# Mutating a nanobody against a rhodanese domain-containing protein

The target is a rhodanese domain-containing protein from Candidatus Pelagibacterales: MSEIFNIPSEKIKDFLNDNSNSVVLDVRTEEEWNGVGRPDAESLNSKTLFISLLLGPDRKKNENFVKEFLDKKISKKDNVLIICRSGVRSMAAAKLLQEQGYKNLINISDGFEGNPATGEGWKKSNLPCK

The starting nanobody, numbered sequentially rather than by an antibody scheme: EVQLVESGGGQVETGGSLRLSCQASGSISNLVIMAWFRQRPGKEREFVATIEIGSDDTTYGSSVKGRFTISRDNAKSTVYLQMNSLKPEDTAVYYCYAFLVFSSSWGQGTQVTVSS

Predicted structure:
Amino acid sequence: MSEIFNIPSEKIKDFLNDNSNSVVLDVRTEEEWNGVGRPDAESLNSKTLFISLLLGPDRKKNENFVKEFLDKKISKKDNVLIICRSGVRSMAAAKLLQEQGYKNLINISDGFEGNPATGEGWKKSNLPCK
Amino acid sequence: EVQLVESGGGQVETGGSLRLSCQASGSISNLVIMAWFRQRPGKEREFVATIEIGSDDTTYGSSVKGRFTISRDNAKSTVYLQMNSLKPEDTAVYYCYAFLVFSSSWGQGTQVTVSS
Repeated sequence: MSEIFNIPSEKIKDFLNDNSNSVVLDVRTEEEWNGVGRPDAESLNSKTLFISLLLGPDRKKNENFVKEFLDKKISKKDNVLIICRSGVRSMAAAKLLQEQGYKNLINISDGFEGNPATGEGWKKSNLPCK
Repeated sequence: EVQLVESGGGQVETGGSLRLSCQASGSISNLVIMAWFRQRPGKEREFVATIEIGSDDTTYGSSVKGRFTISRDNAKSTVYLQMNSLKPEDTAVYYCYAFLVFSSSWGQGTQVTVSS
């Protein structure tokens, strides 16, 4: 199946509670992690990974994105929930990982900071941040 | 394969304005970011502005923030750079750039010359 599912931040707590073998992958830039804040999936008994899809304010491609993810040794049986600012970069990252054989890919469609079409974002959805 | 065609460059006096266009064609379904870069004489290519496709989130280089605006049309295949309050140091070849999930593409560039 080639479809990548979308879920909004308001569903994440229930999703992680129902799916114990899950990780959250944040694909934002280092500047965004440091300046805006970070999801804390560890407080939800999950794991947070930080691997930029695009680097810096000029959004240069991270040529090592796939390699960095594969080096984390995440099982292809695990759910990988992918987050960016507003749901666009995270969908692109999901497509790259799908090409690598990961089939349990979920896009957090409203991102960390929200998307008017899809939701308020992780930061404003009563979810842990660090 | 994505083809990018820039237009709208030219010669303008200091304080003037220009609007650049970049039309994307071909296989555009995986388009993530469109951007403008520029190369000033004797300098490396530098970032000007980006727009994320879908969200319309934008970023700007510090030297152009407040003077330049990136936007796109409703068809989502054309990106614009409105350049206001132009300075001689804005003289450069301006390149359109597209980042797609599996590839990237550059336009051929359009010359902008800002005279004193």

All structures and binding effects described here are computed predictions, not measurements.

## D57R/F102L

What does D57R/F102L do to the starting nanobody, the first baseline?

It is expected to reduce affinity greatly, and no reliable complex emerges. In CDR2, D57 forms a salt bridge with target R85 and a hydrogen bond with S86, so arginine would bring like charges together. In CDR3, leucine offers target L96 and E99 less surface than F102 does. Either mutation could be responsible.

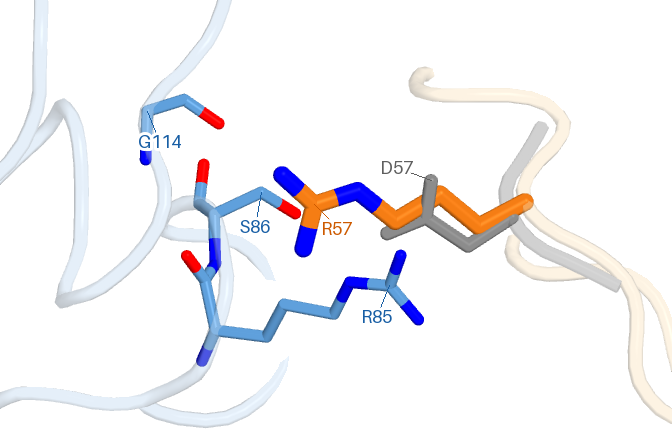
D57R near target R85 and S86, with the old side chain gray, the new one orange and target residues blue. Only one of the repeated predictions is pictured each time, with dashes for its possible hydrogen bonds; a bond that most other predictions lack is treated as absent in the text.

## T59K/F99I

How does T59K/F99I fare?

Predicted affinity is much lower, with the binding position uncertain. T59 in CDR2 hydrogen-bonds to the backbone of target P57, and F99 in CDR3 rests against target L54 and K61. Long lysine may miss that bond, while isoleucine, branched near its backbone, may fit poorly.

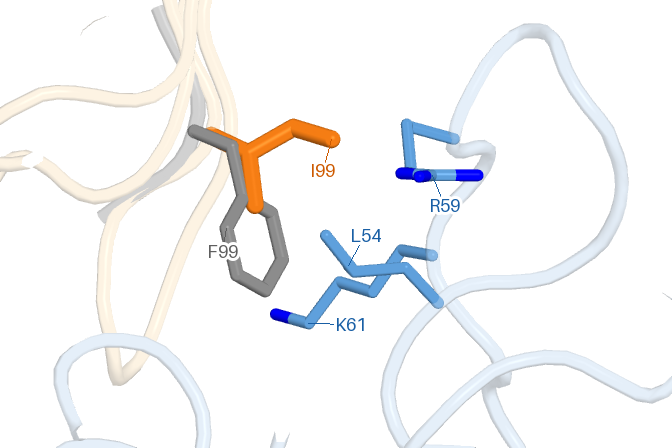
F99I beside target L54, R59 and K61.

## E52D/S55L

What follows from E52D/S55L in CDR2?

A large predicted loss follows, without a dependable pose. E52 touches target V88, hydrogen-bonds to S86 and forms a salt bridge with R89. Aspartate keeps the charge but may lack the reach. Leucine also adds bulk where S55 only grazes target S86 and V88.

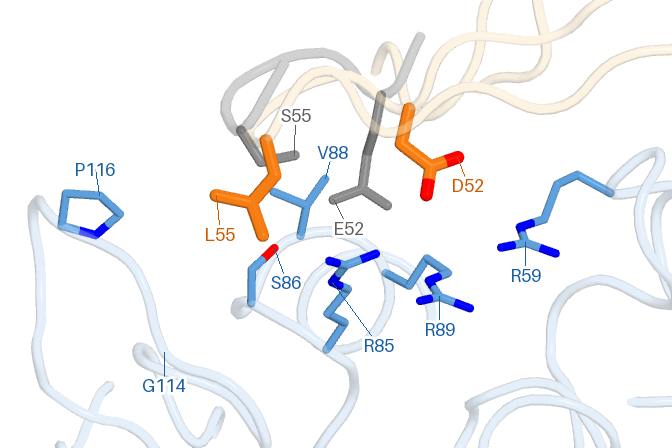
E52D/S55L with target S86, V88 and R89.

## S55L/D57G/F99L

How does S55L/D57G/F99L compare with the baseline?

It is a far poorer predicted binder and cannot be placed with confidence. Glycine removes the carboxylate that pairs with target R85, and L99 replaces the ring lying against target L54 and K61. S55L again has company, so its own effect is unknown.

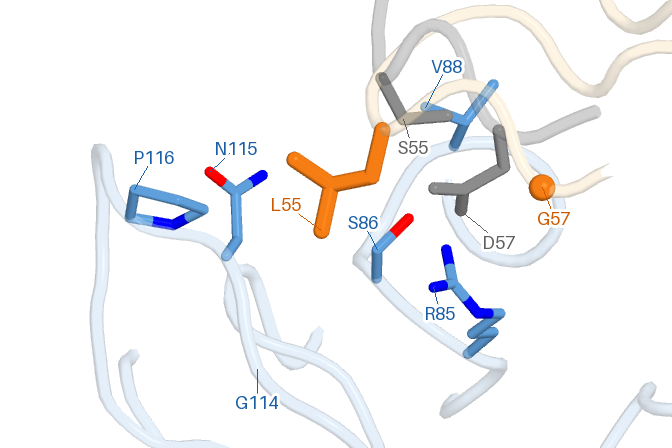
S55L/D57G near target R85, S86 and V88.

## S55G/F99L/F102G

What happens with S55G/F99L/F102G?

Affinity is expected to fall sharply, and the complex is unresolved. Two CDR3 rings disappear, one facing target L54 and K61, the other L96 and E99 on a target helix. Besides offering no side chain to pack, the glycines may loosen both binder loops.

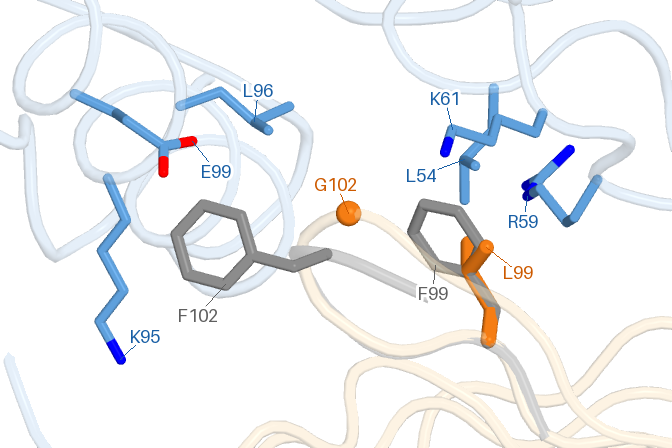
F99L/F102G with target L54, K61, L96 and E99.

## T50Y/F99M

What is the effect of T50Y/F99M?

It is expected to enhance affinity and becomes the baseline. In CDR2, Y50 keeps threonine's contact with target R59 and also reaches L54. M99 retains target L54 and K61 and adds L53. A larger ring and a flexible nonpolar chain plausibly cover these loop leucines more fully, though neither can be credited alone.

Other contacts shift too. Binder I33 and E52 gain packing against target R89, and framework F47 moves from target P57 to R59. The hydrogen bonds from N30 to target K95 and from E52 to target S86 disappear.

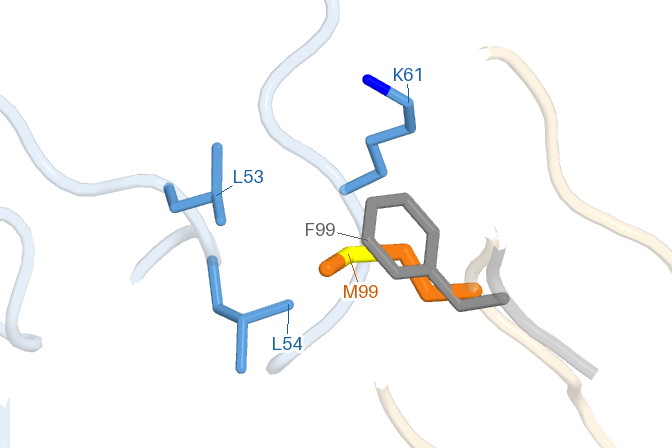
F99M beside target L53, L54 and K61.

## Y50F/Y97D/M99W

How does this baseline respond to Y50F/Y97D/M99W?

Predicted affinity drops steeply, leaving no trustworthy pose. Y97 in CDR3 lies against target K60 and hydrogen-bonds to the K61 backbone, a span aspartate probably cannot cover. Tryptophan may crowd target L53 and L54, while the cost of losing Y50's hydroxyl cannot be separated out.

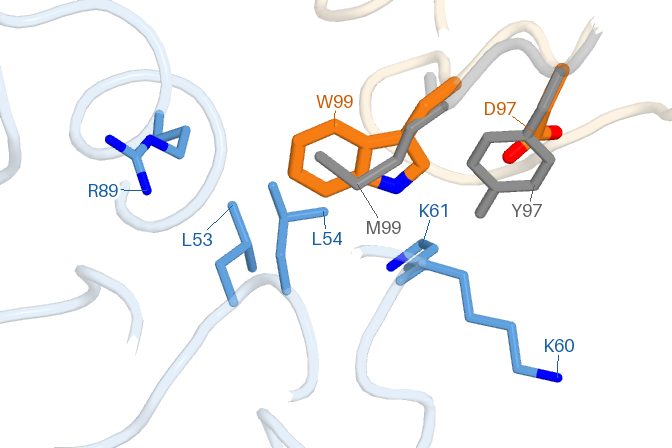
Y97D/M99W near target L53, L54, K60 and K61.

## E52M/V101L

Where does E52M/V101L lead?

It brings a large predicted loss and an uncertain interface. Neutral methionine cannot keep E52's salt bridge with target R89. V101 in CDR3 nestles against A92, K95 and L96 of the target helix, where leucine may be too long.

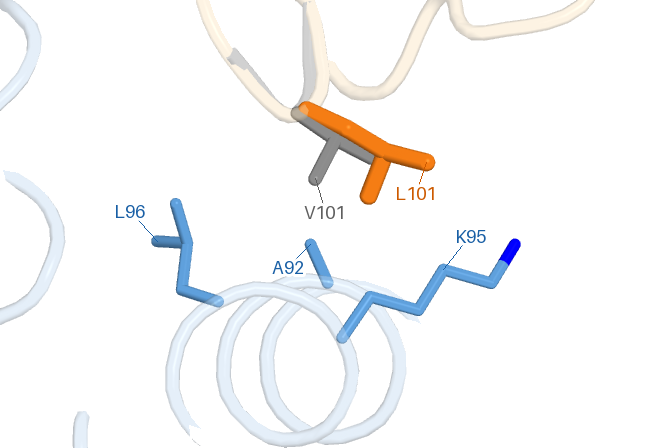
V101L with target A92, K95 and L96.

## Y50L/T58E/Y97E

What does Y50L/T58E/Y97E change?

Predicted affinity is far lower. L50 still meets target R59 but loses L54. Neither glutamate makes a lasting contact, so T58's backbone hydrogen bond to target R85 goes, as does Y97's hold on target K60 and K61. Binder I33 also leaves target L54 and R89. Adding acids near basic residues appears insufficient without the right geometry.

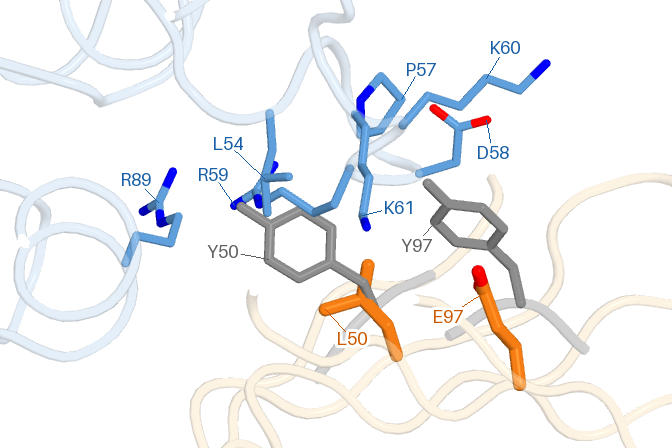
Y50L/Y97E among target L54, R59, K60 and K61.

## I33M/Y97H/V101T

How does I33M/Y97H/V101T turn out?

This variant is a much poorer predicted binder, with no clear placement. Threonine matches valine's shape but would bring a hydroxyl toward nonpolar target A92 and L96. Histidine may fall short of the target K61 backbone, and methionine reshapes the CDR1 side chain that touches target L54 and R89.

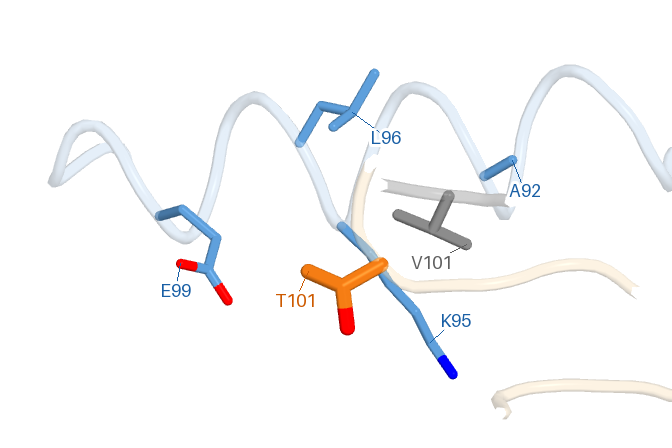
V101T near target A92, K95 and L96.

## F102L/S103A

What comes of F102L/S103A in CDR3?

The pair is expected to reduce affinity markedly, and its pose is unreliable. S103 only brushes target K61, so losing F102's ring against target L96 and E99 seems the likelier cause, although serine could matter for loop shape.

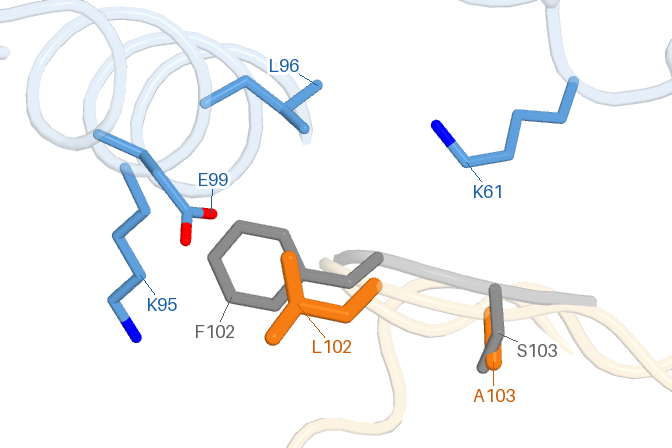
F102L/S103A with target K61, L96 and E99.

## I33A/I53H/S55G

Does I33A/I53H/S55G alter predicted affinity?

Yes, the predicted loss is large, and no convincing complex forms. Alanine is probably too short to span target L54 and R89, and glycine removes the hydrogen bond S55 makes to target S86 in this baseline. I53 hardly meets target V88, so contacts say little about its replacement.

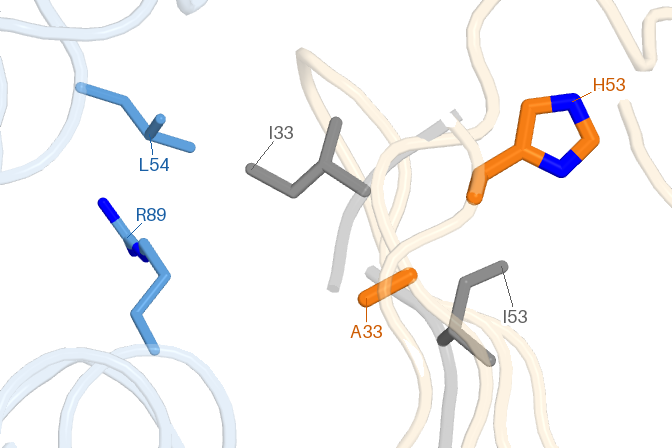
I33A/I53H with target L54 and R89.

## Y50T/M99F/L100A

What about Y50T/M99F/L100A, which restores two starting residues?

Predicted affinity is lower than the baseline's. T50 gives up target L54, F99 gives up target L53, and binder V32 loses target A92. This supports the value of covering the two leucines, although L100A, which removes a marginal contact with target K61, may contribute.

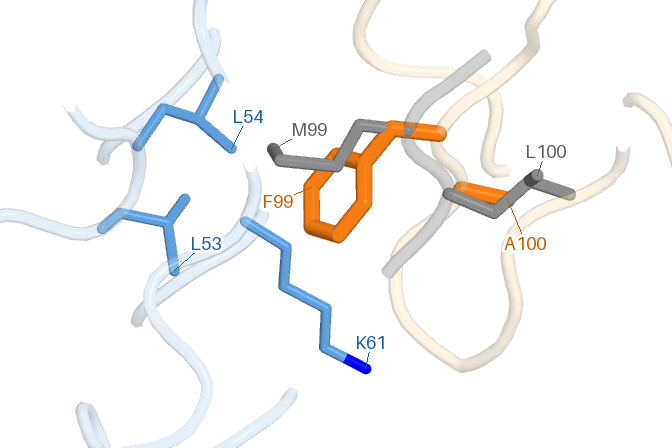
M99F/L100A beside target L53, L54 and K61.

## N30R/I33S/Y50R

How does N30R/I33S/Y50R perform?

It is expected to reduce affinity severely, with the binding mode undetermined. Both I33 and Y50 cover target L54, and polar replacements probably suit it poorly. The new arginines may also be repelled, R50 by target R59 and R30 by target K95.

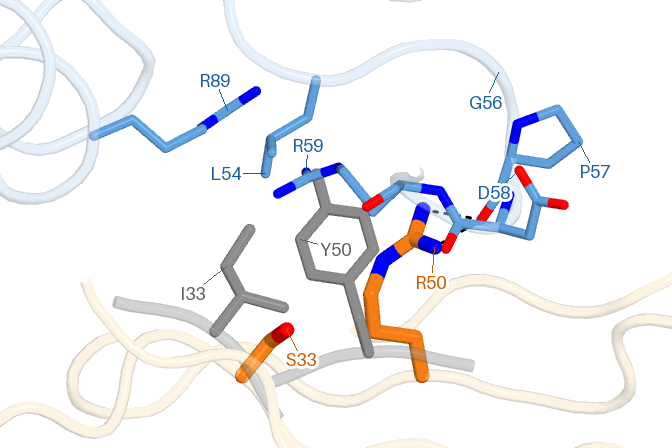
I33S/Y50R near target L54, R59 and R89.

## D57G/L100Q/F102P

What results from D57G/L100Q/F102P?

A far poorer predicted binder results, lacking a credible pose. Glycine forfeits D57's side-chain bonds to target R85 and S86. Proline removes the aromatic face against target L96 and E99 and may distort CDR3. L100's faint contact reveals little about glutamine's role.

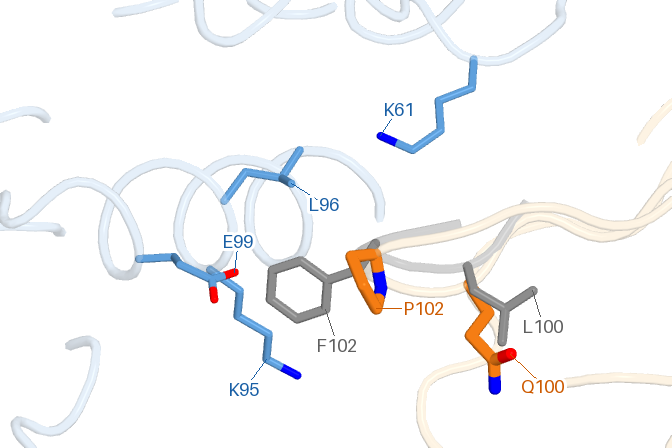
L100Q/F102P with target K61, L96 and E99.

## N30D/S55H/F102W

How does N30D/S55H/F102W compare?

It gives a predicted gain and is carried forward as the baseline. W102 keeps target L96 and E99, extends to K95 and hydrogen-bonds to E99, plausibly through the ring NH that phenylalanine lacks. H55 trades serine's hydrogen bond to target S86 for packing against S86 and N115.

In CDR1, N30 scarcely reaches target K95 and D30 has no stable contact, so a new salt bridge is not the explanation. The larger rings are likely contributors, but no variant isolates them.

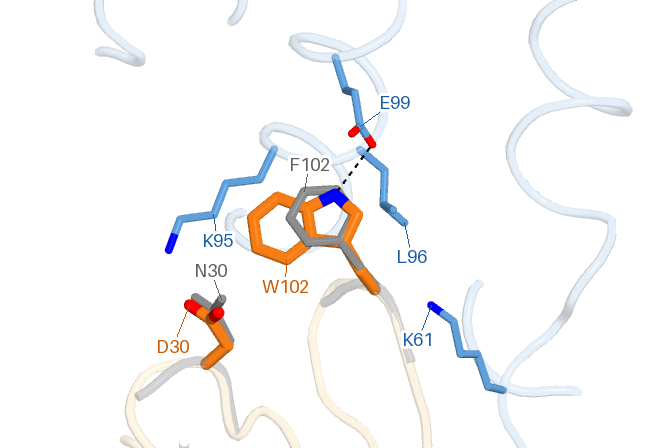
N30D/F102W with target K95, L96 and E99.

## Y50L/G54D/V101A

What does Y50L/G54D/V101A do to this baseline?

Predicted affinity is much lower, and the nanobody's placement is doubtful. Leucine may again lose target L54, while alanine would fill less space against target A92, K95 and L96. G54 barely meets target V88, but replacing glycine could strain CDR2.

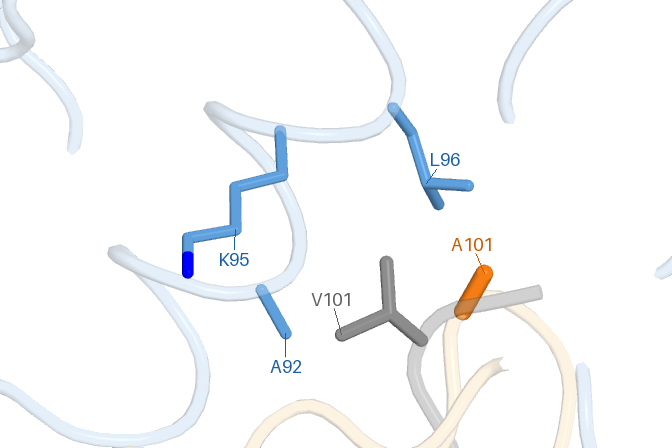
V101A beside target A92, K95 and L96.

## The resulting design

The best design carries N30D/T50Y/S55H/F99M/F102W. It is a far better predicted binder than the start, with an interface modelled at moderate confidence.

Its sequence is: EVQLVESGGGQVETGGSLRLSCQASGSISDLVIMAWFRQRPGKEREFVAYIEIGHDDTTYGSSVKGRFTISRDNAKSTVYLQMNSLKPEDTAVYYCYAMLVWSSSWGQGTQVTVSS

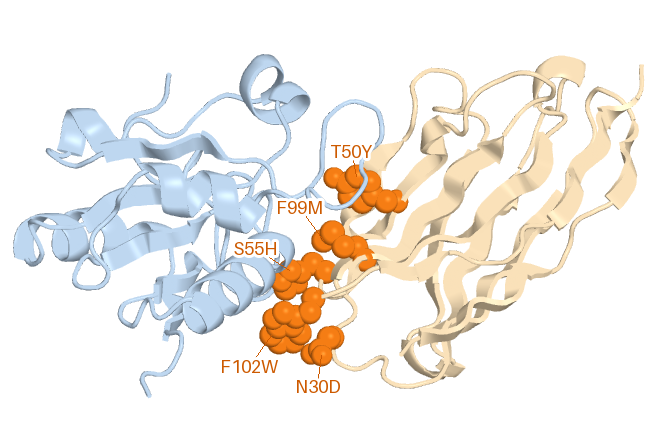
The final complex, with the target pale blue, the binder pale orange and side chains that differ from the start as orange spheres.

What does this target want from a binder?

The predictions favor broad, largely nonpolar coverage of the target loop from L53 to K61. Binder I33, Y50 and M99 gather around target L54, framework F37 and F47 lie against target D58 and R59, and Y97 reaches target K60 and the K61 backbone. On the target helix, they favor valine at binder position 101 and a large aromatic able to donate a hydrogen bond at 102. In CDR2, they favor acidic E52 and D57 facing target R89 and R85 respectively, with H55 against target S86 and N115.

Variants that shrink these anchors, remove those acids, put polar side chains against the leucines or bring positive charge toward the target's basic residues are all poorer predicted binders. Because every variant combines mutations, these preferences for individual positions remain inferences.